The target is the YdhG-like domain-containing protein from Maritimibacter.

Target sequence: MTLDGSCAPPHDPAMTDPFAPYIAQQPDEFRAALDDLAKRIEARLPADVERVISYAMPGWRVKAPKGTKMAAGMAGFAKHIGLYPHCGTVVPKIADRLRAEGIAHSKSGITFRPDTPPPDWVLDEIIRRRLDEIG

Starting binder: QPLIKFNKKEQEFLKAYLKSDPKDAKAEGLKFLKMLKKNGTLPDDPDEDFEELDADEVIMVMENYGEMLQ

All structures here are modeled, so every effect on binding is a prediction, not a measurement.

## Mutant 1: L42Y

L42Y scores level with the starting design, which remains the reference. Leucine and tyrosine both rest against target Y55 from this binder loop, so the ring finds no new partner. Elsewhere, binder L3 leaves target Y22, and binder Y65 loses its hydrogen bond to the target Y55 backbone.

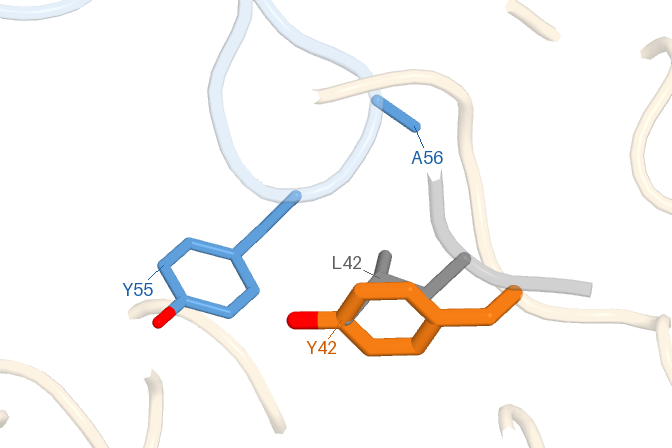
L42Y, with the old side chain in gray, the new one in orange, and target Y55 and A56 in blue. The close-ups each come from a single predicted structure, whose polar contacts are dashed; some don't hold up in repeat predictions, and the text doesn't count them.

## Mutant 2: D45P

Computed binding is about the same with D45P, and the edit is dropped. The loop aspartate only grazes target I53, and proline has no lasting contact. Binder L3 reaches target Q25, while binder E48 loses its packing and hydrogen bond with target Y55.

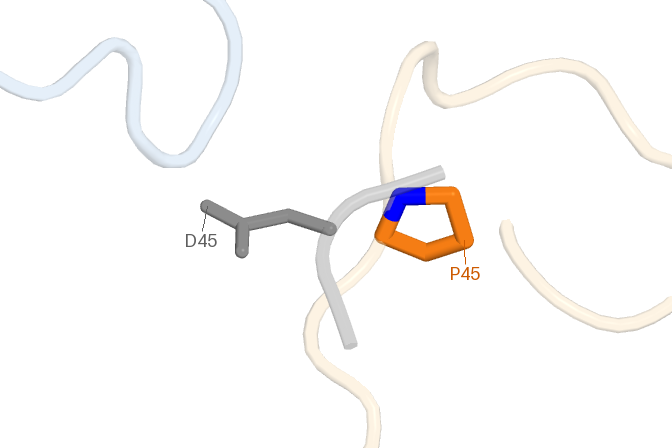
D45P, with the old binder overlaid on the new pose and no target residue near enough to draw.

## Mutant 3: E48V

E48V roughly ties with the reference and is not kept. The loop glutamate lies against target S54 and Y55 and hydrogen-bonds to the latter's backbone. Valine retains only the Y55 packing, and binder L33 slips off that residue. The hydrogen bond appears dispensable.

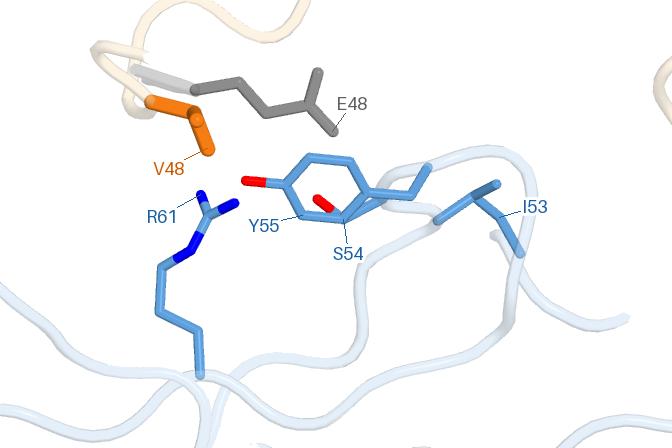
E48V beside target I53, S54, Y55 and R61.

## Mutant 4: P2A

By the score, P2A makes little difference, so proline stays. Neither residue steadily touches the target from this N-terminal loop. Binder Q1 gains a hydrogen bond to the target A78 backbone, while binder Y65 loses one to target Y55.

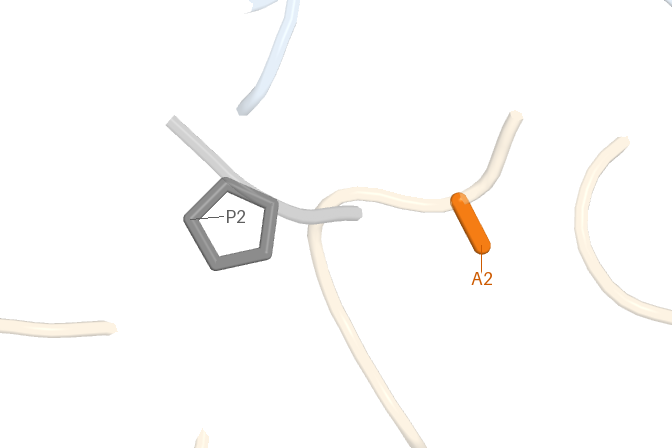
P2A, with the old binder overlaid on the new pose and no target residue within drawing range.

## Mutant 5: D56T

D56T leaves computed binding essentially unchanged and is set aside. In binder helix 3, the aspartate sits against target C87 and G88. Threonine still meets C87 and forms a backbone-to-backbone hydrogen bond with G88, suggesting that either small polar residue fits.

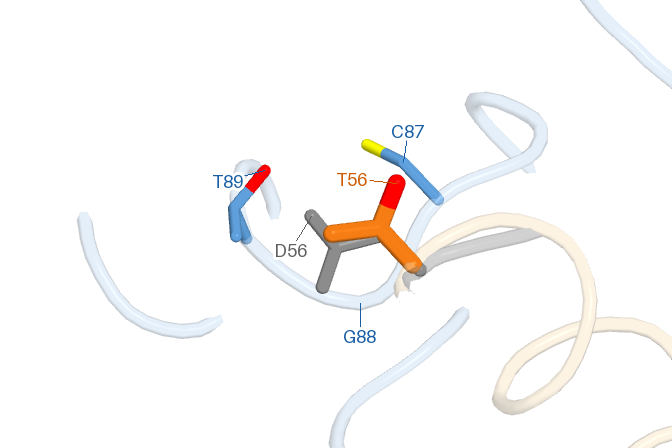
D56T near target C87, G88 and T89, with the old binder overlaid on the new pose.

## Mutant 6: M60S

M60S scores above the reference and is carried forward. From helix 3, methionine spreads across target M57, Y84, H86 and S108. Serine instead touches target C87 and hydrogen-bonds to the backbone of H86 and C87. A short hydroxyl side chain may suit this target loop's exposed backbone better than a long nonpolar one.

Distant contacts may contribute too: binder Q1 gains a backbone hydrogen bond with target G76, and binder L3 and L42 reach target I53 and A56, respectively.

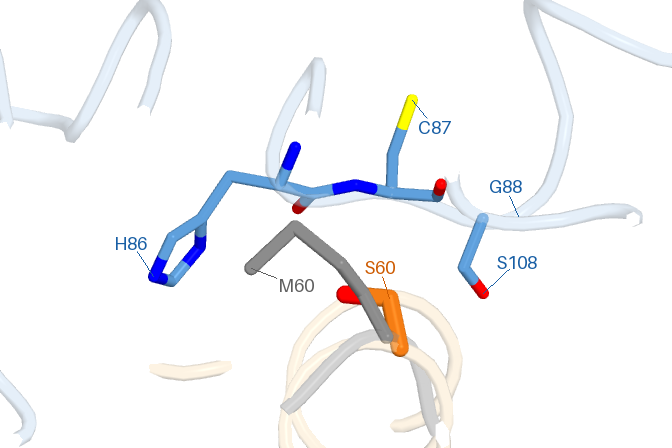
M60S near target H86, C87, G88 and S108, with the old binder overlaid on the new pose.

## Mutant 7: D47Y

Computed binding goes up with D47Y, and this mutant becomes the reference. The loop aspartate forms a salt bridge with target R61 but also sits near the negatively charged target E50. Tyrosine hydrogen-bonds to E50 and lies across target E50, V52 and R61. Relief of repulsion and broader packing probably outweigh the lost salt bridge. Nearby, binder D45 takes over from binder E48 in hydrogen-bonding to target S54.

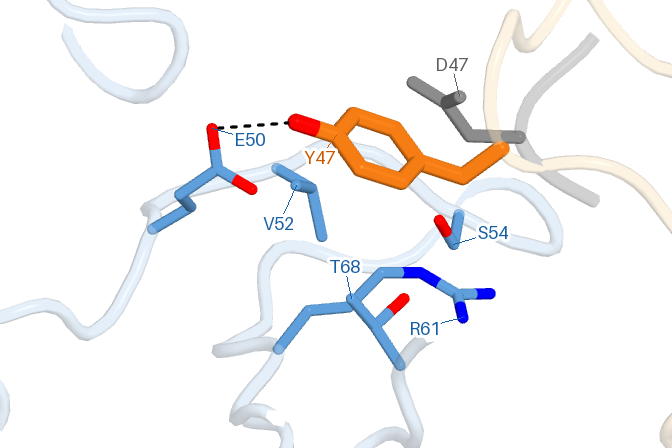
D47Y among target E50, V52, S54, R61 and T68.

## Mutant 8: L53I

L53I is superior by the score and joins M60S and D47Y in the reference. Both isomers contact target Y55 from a binder loop, so the direct contact does not explain the gain. Branching nearer the backbone may adjust the surrounding fit: binder D54 gains a salt bridge with target K69, binder L33 returns to target Y55, and binder Q1 meets target P27. Some contacts lapse, including that of binder F50 with target Y55.

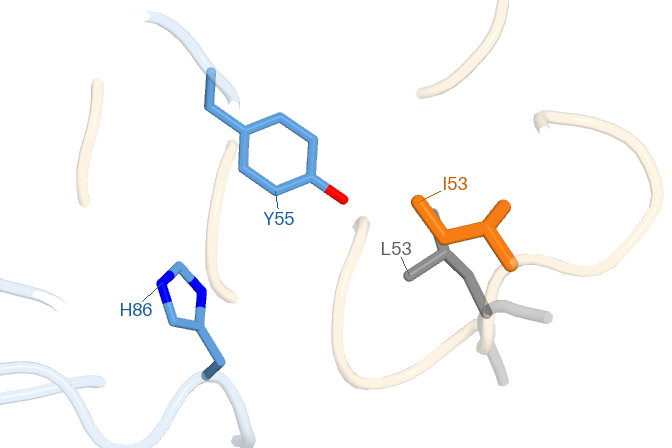
L53I beside target Y55 and H86.

## Mutant 9: I4V

I4V scores on a par with the reference and is not adopted. The smaller valine preserves this loop position's contact with target A56, so the extra carbon seems unnecessary. Binder E63 trades its salt bridge with target K107 for a hydrogen bond to the target S108 backbone.

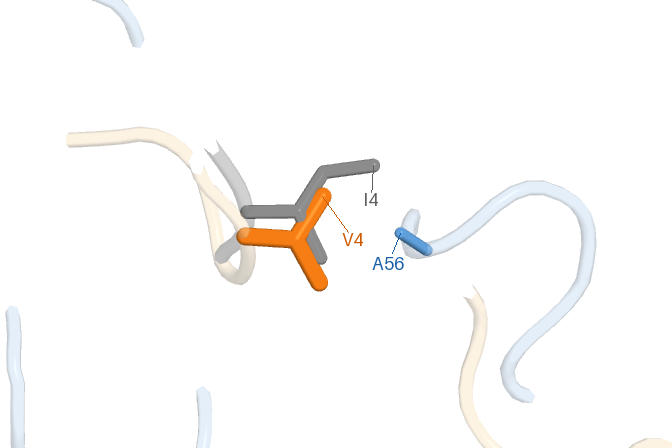
I4V next to target A56.

## Mutant 10: E67Q

E67Q scores below the reference, so glutamate stays. In helix 3, both side chains lean on target F77 and hydrogen-bond to target H80. What disappears is the salt bridge from binder E63 to target K107. Since I4V loses that bridge without penalty, the missing charge at position 67 may matter more, though the contacts do not settle this.

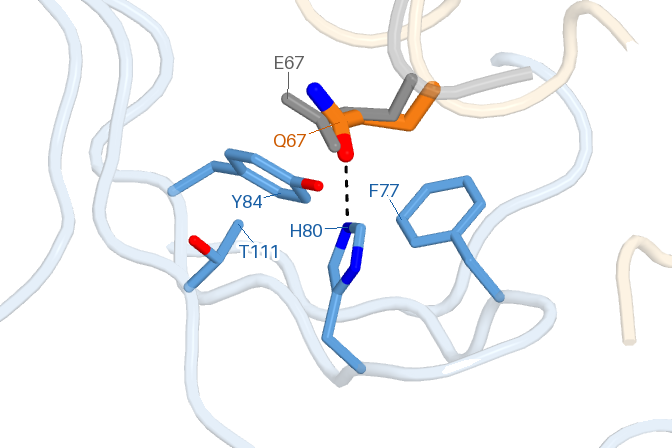
E67Q near target F77, H80, Y84 and T111.

## Mutant 11: Y47D

Computed binding goes down sharply with the reversion Y47D, which is discarded. Tyrosine's contacts with target E50, V52 and R61 vanish, and this time aspartate finds no stable partner. Binder D45 also releases target S54, and binder I53 leaves target Y55. The tyrosine seems to hold this whole loop against the target.

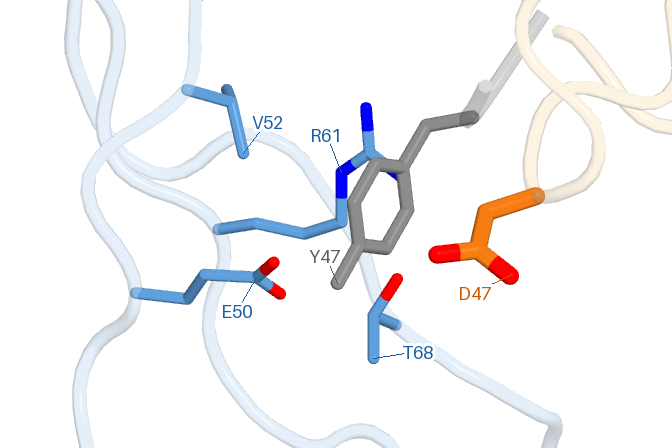
Y47D with target E50, V52, R61 and T68.

## Mutant 12: L33W

L33W is far inferior by the score and is dropped. Like leucine, tryptophan touches target Y55 from helix 2. However, binder L3 and L42 both lose target A56, and binder Q1 loses its backbone bond with target G76. The bulky ring plausibly displaces its neighbors, a cost that a new contact between binder Y65 and target F77 does not repay.

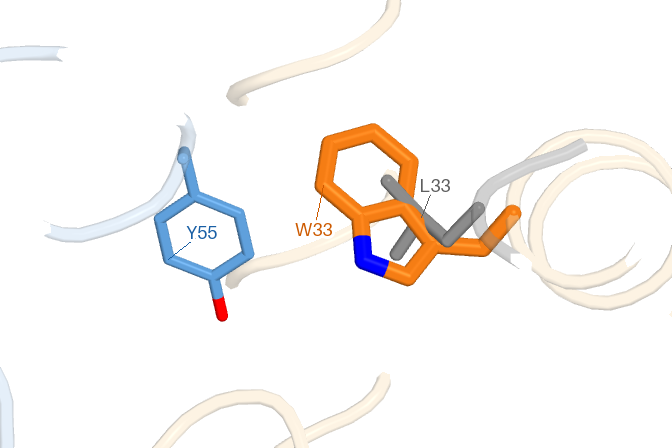
L33W beside target Y55.

## Mutant 13: S60L

With S60L, computed binding goes down, and serine is retained. Leucine reaches target Y84, H86 and S108 from helix 3, but its side chain cannot replace serine's hydrogen bond to the target C87 backbone. The salt bridge from binder D54 to target K69 also breaks. Nonpolar packing again looks less suitable here than a small polar contact.

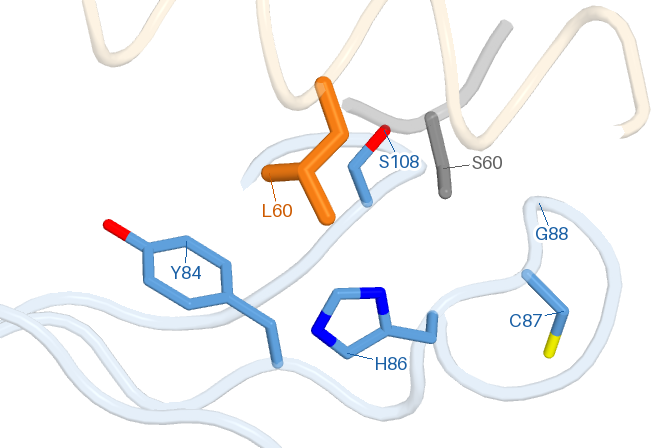
S60L among target Y84, H86, C87, G88 and S108.

## Mutant 14: L3E

L3E scores far below the reference and is rejected. Leucine in the N-terminal loop nestles against target Y22 and A56, whereas glutamate makes no persistent contact, probably because a charge is poorly suited to that nonpolar patch. Binder Q1 loses its hydrogen bonds with target Q26 and G76. New polar contacts, including a salt bridge from binder E57 to target R61, do not compensate.

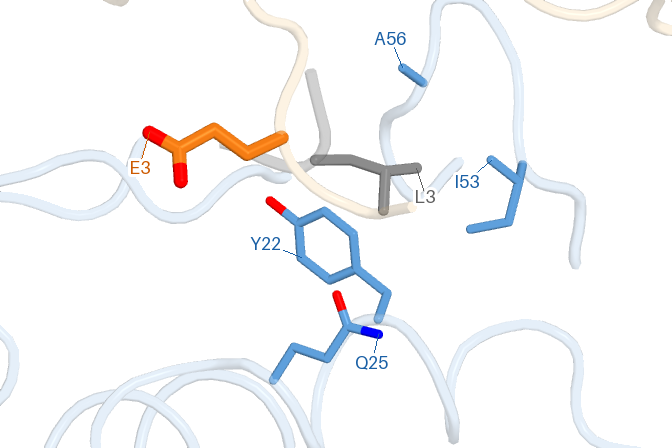
L3E near target Y22, Q25, I53 and A56.

## Mutant 15: L3P

By the score, L3P is greatly inferior, so leucine stays. Proline keeps target Y22 but exchanges target A56 for F77, and binder Q1 parts from target P27 and G76. Being nonpolar is apparently not enough: proline's short, rigid ring may misalign the N-terminal loop.

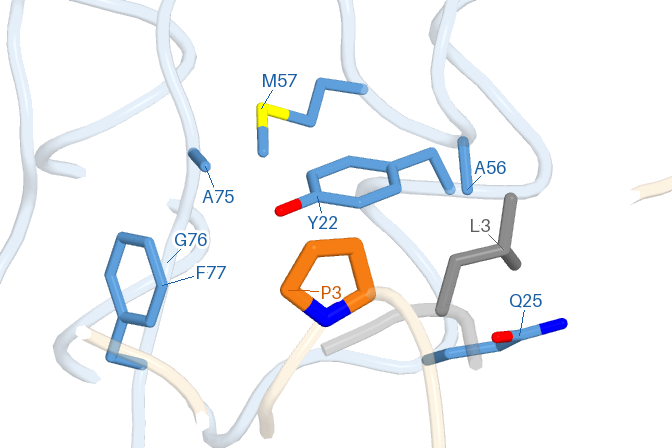
L3P with surrounding target residues including Y22, A56, G76 and F77.

## Mutant 16: D56F

D56F sends computed binding steeply down and is not kept. The helix 3 aspartate touches target C87 and hydrogen-bonds to the target G88 backbone. Phenylalanine gives up both interactions to lie against target G88 and K107, while binder D54 and E57 lose target K69 and M70, respectively. Given threonine's earlier neutral result, bulk or lost polarity is a likelier cause than lost charge.

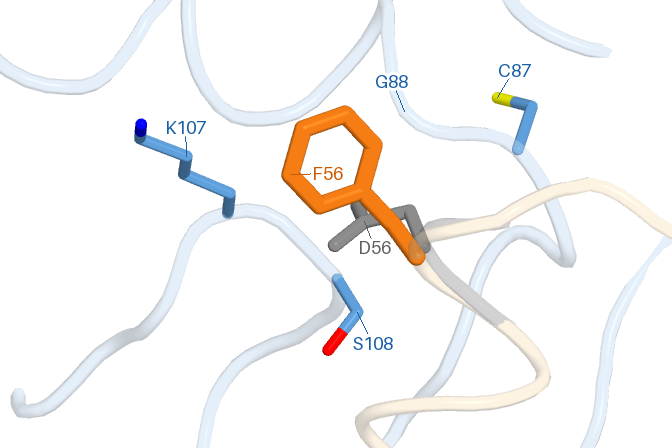
D56F near target C87, G88, K107 and S108, with the old binder overlaid on the new pose.

## Mutant 17: L33V

The L33V mutant scores far below the reference and is set aside. Valine still reaches target Y55 from helix 2, but binder E57 loses its packing and hydrogen bond there, and binder D56 loses its bond to target G88. With tryptophan also costly, leucine's size and shape seem important for arranging the residues around target Y55.

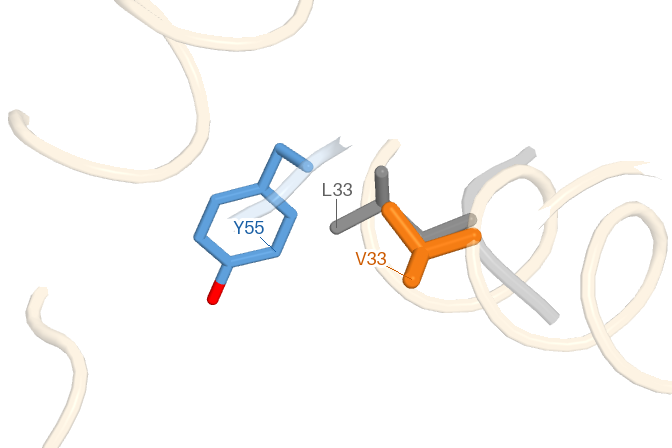
L33V next to target Y55.

## Mutant 18: L3K

Computed binding goes down heavily with L3K, and the edit is discarded. Lysine abandons leucine's partners, target Y22 and A56, and merely brushes target Q25. Binder Q1 again loses its hydrogen bonds with target Q26 and G76. Both charges fare poorly at this loop position, which points to a need for well-fitted nonpolar packing.

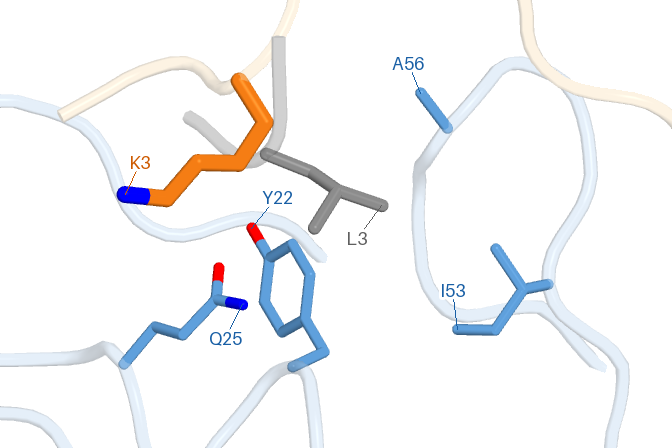
L3K near target Y22, Q25, I53 and A56.

## Mutant 19: S60M

The reversion S60M is inferior by the score, and the reference stands. Methionine contacts target Y84, H86 and S108 from helix 3, as leucine does, and likewise forfeits the hydrogen bond to target C87. Binder Q1 loses target P27 and G76, and binder L3 loses target A56. Serine's advantage thus persists alongside the later edits.

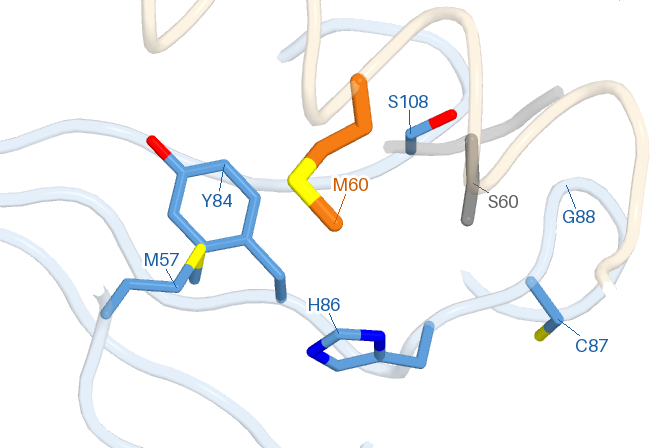
S60M among target M57, Y84, H86, C87, G88 and S108.

## Final design

The best design overall is mutant 8, carrying M60S, D47Y and L53I. It scores far above the start, and its interface is predicted with confidence.

Final binder: QPLIKFNKKEQEFLKAYLKSDPKDAKAEGLKFLKMLKKNGTLPDDPYEDFEEIDADEVISVMENYGEMLQ

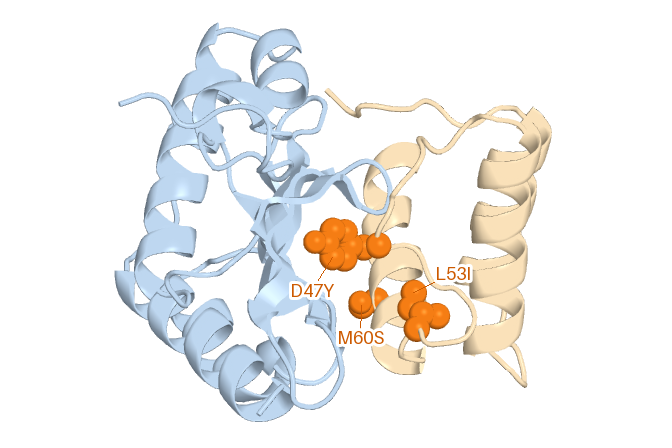
The final complex, with the target in pale blue, the binder in pale orange, and the side chains changed by D47Y, L53I and M60S as orange spheres.

## What this target wants

The predictions favor a closely fitted, largely nonpolar cluster around target Y55, built from binder L33, L42, I53 and V61, with hydrogen bonds from binder E57 and Y65. Leucine is preferred at 33 and isoleucine at 53. At the binder's N-terminus, they favor leucine at 3 against target Y22 and A56, which appears to position Q1 for backbone hydrogen bonding.

Elsewhere on the binder, they favor tyrosine at 47 to span target E50, V52 and R61, and small polar residues at 56 and 60 to meet the backbone of the target H86–G88 loop. Glutamate is preferred to glutamine at 67, beside target F77 and H80. Binder positions 2, 4, 42, 45 and 48 each tolerate the one substitution tried.

The modeled results argue against a charge or proline at binder position 3, a larger or smaller side chain at 33, aspartate at 47, a bulky aromatic at 56, and large nonpolar side chains at 60.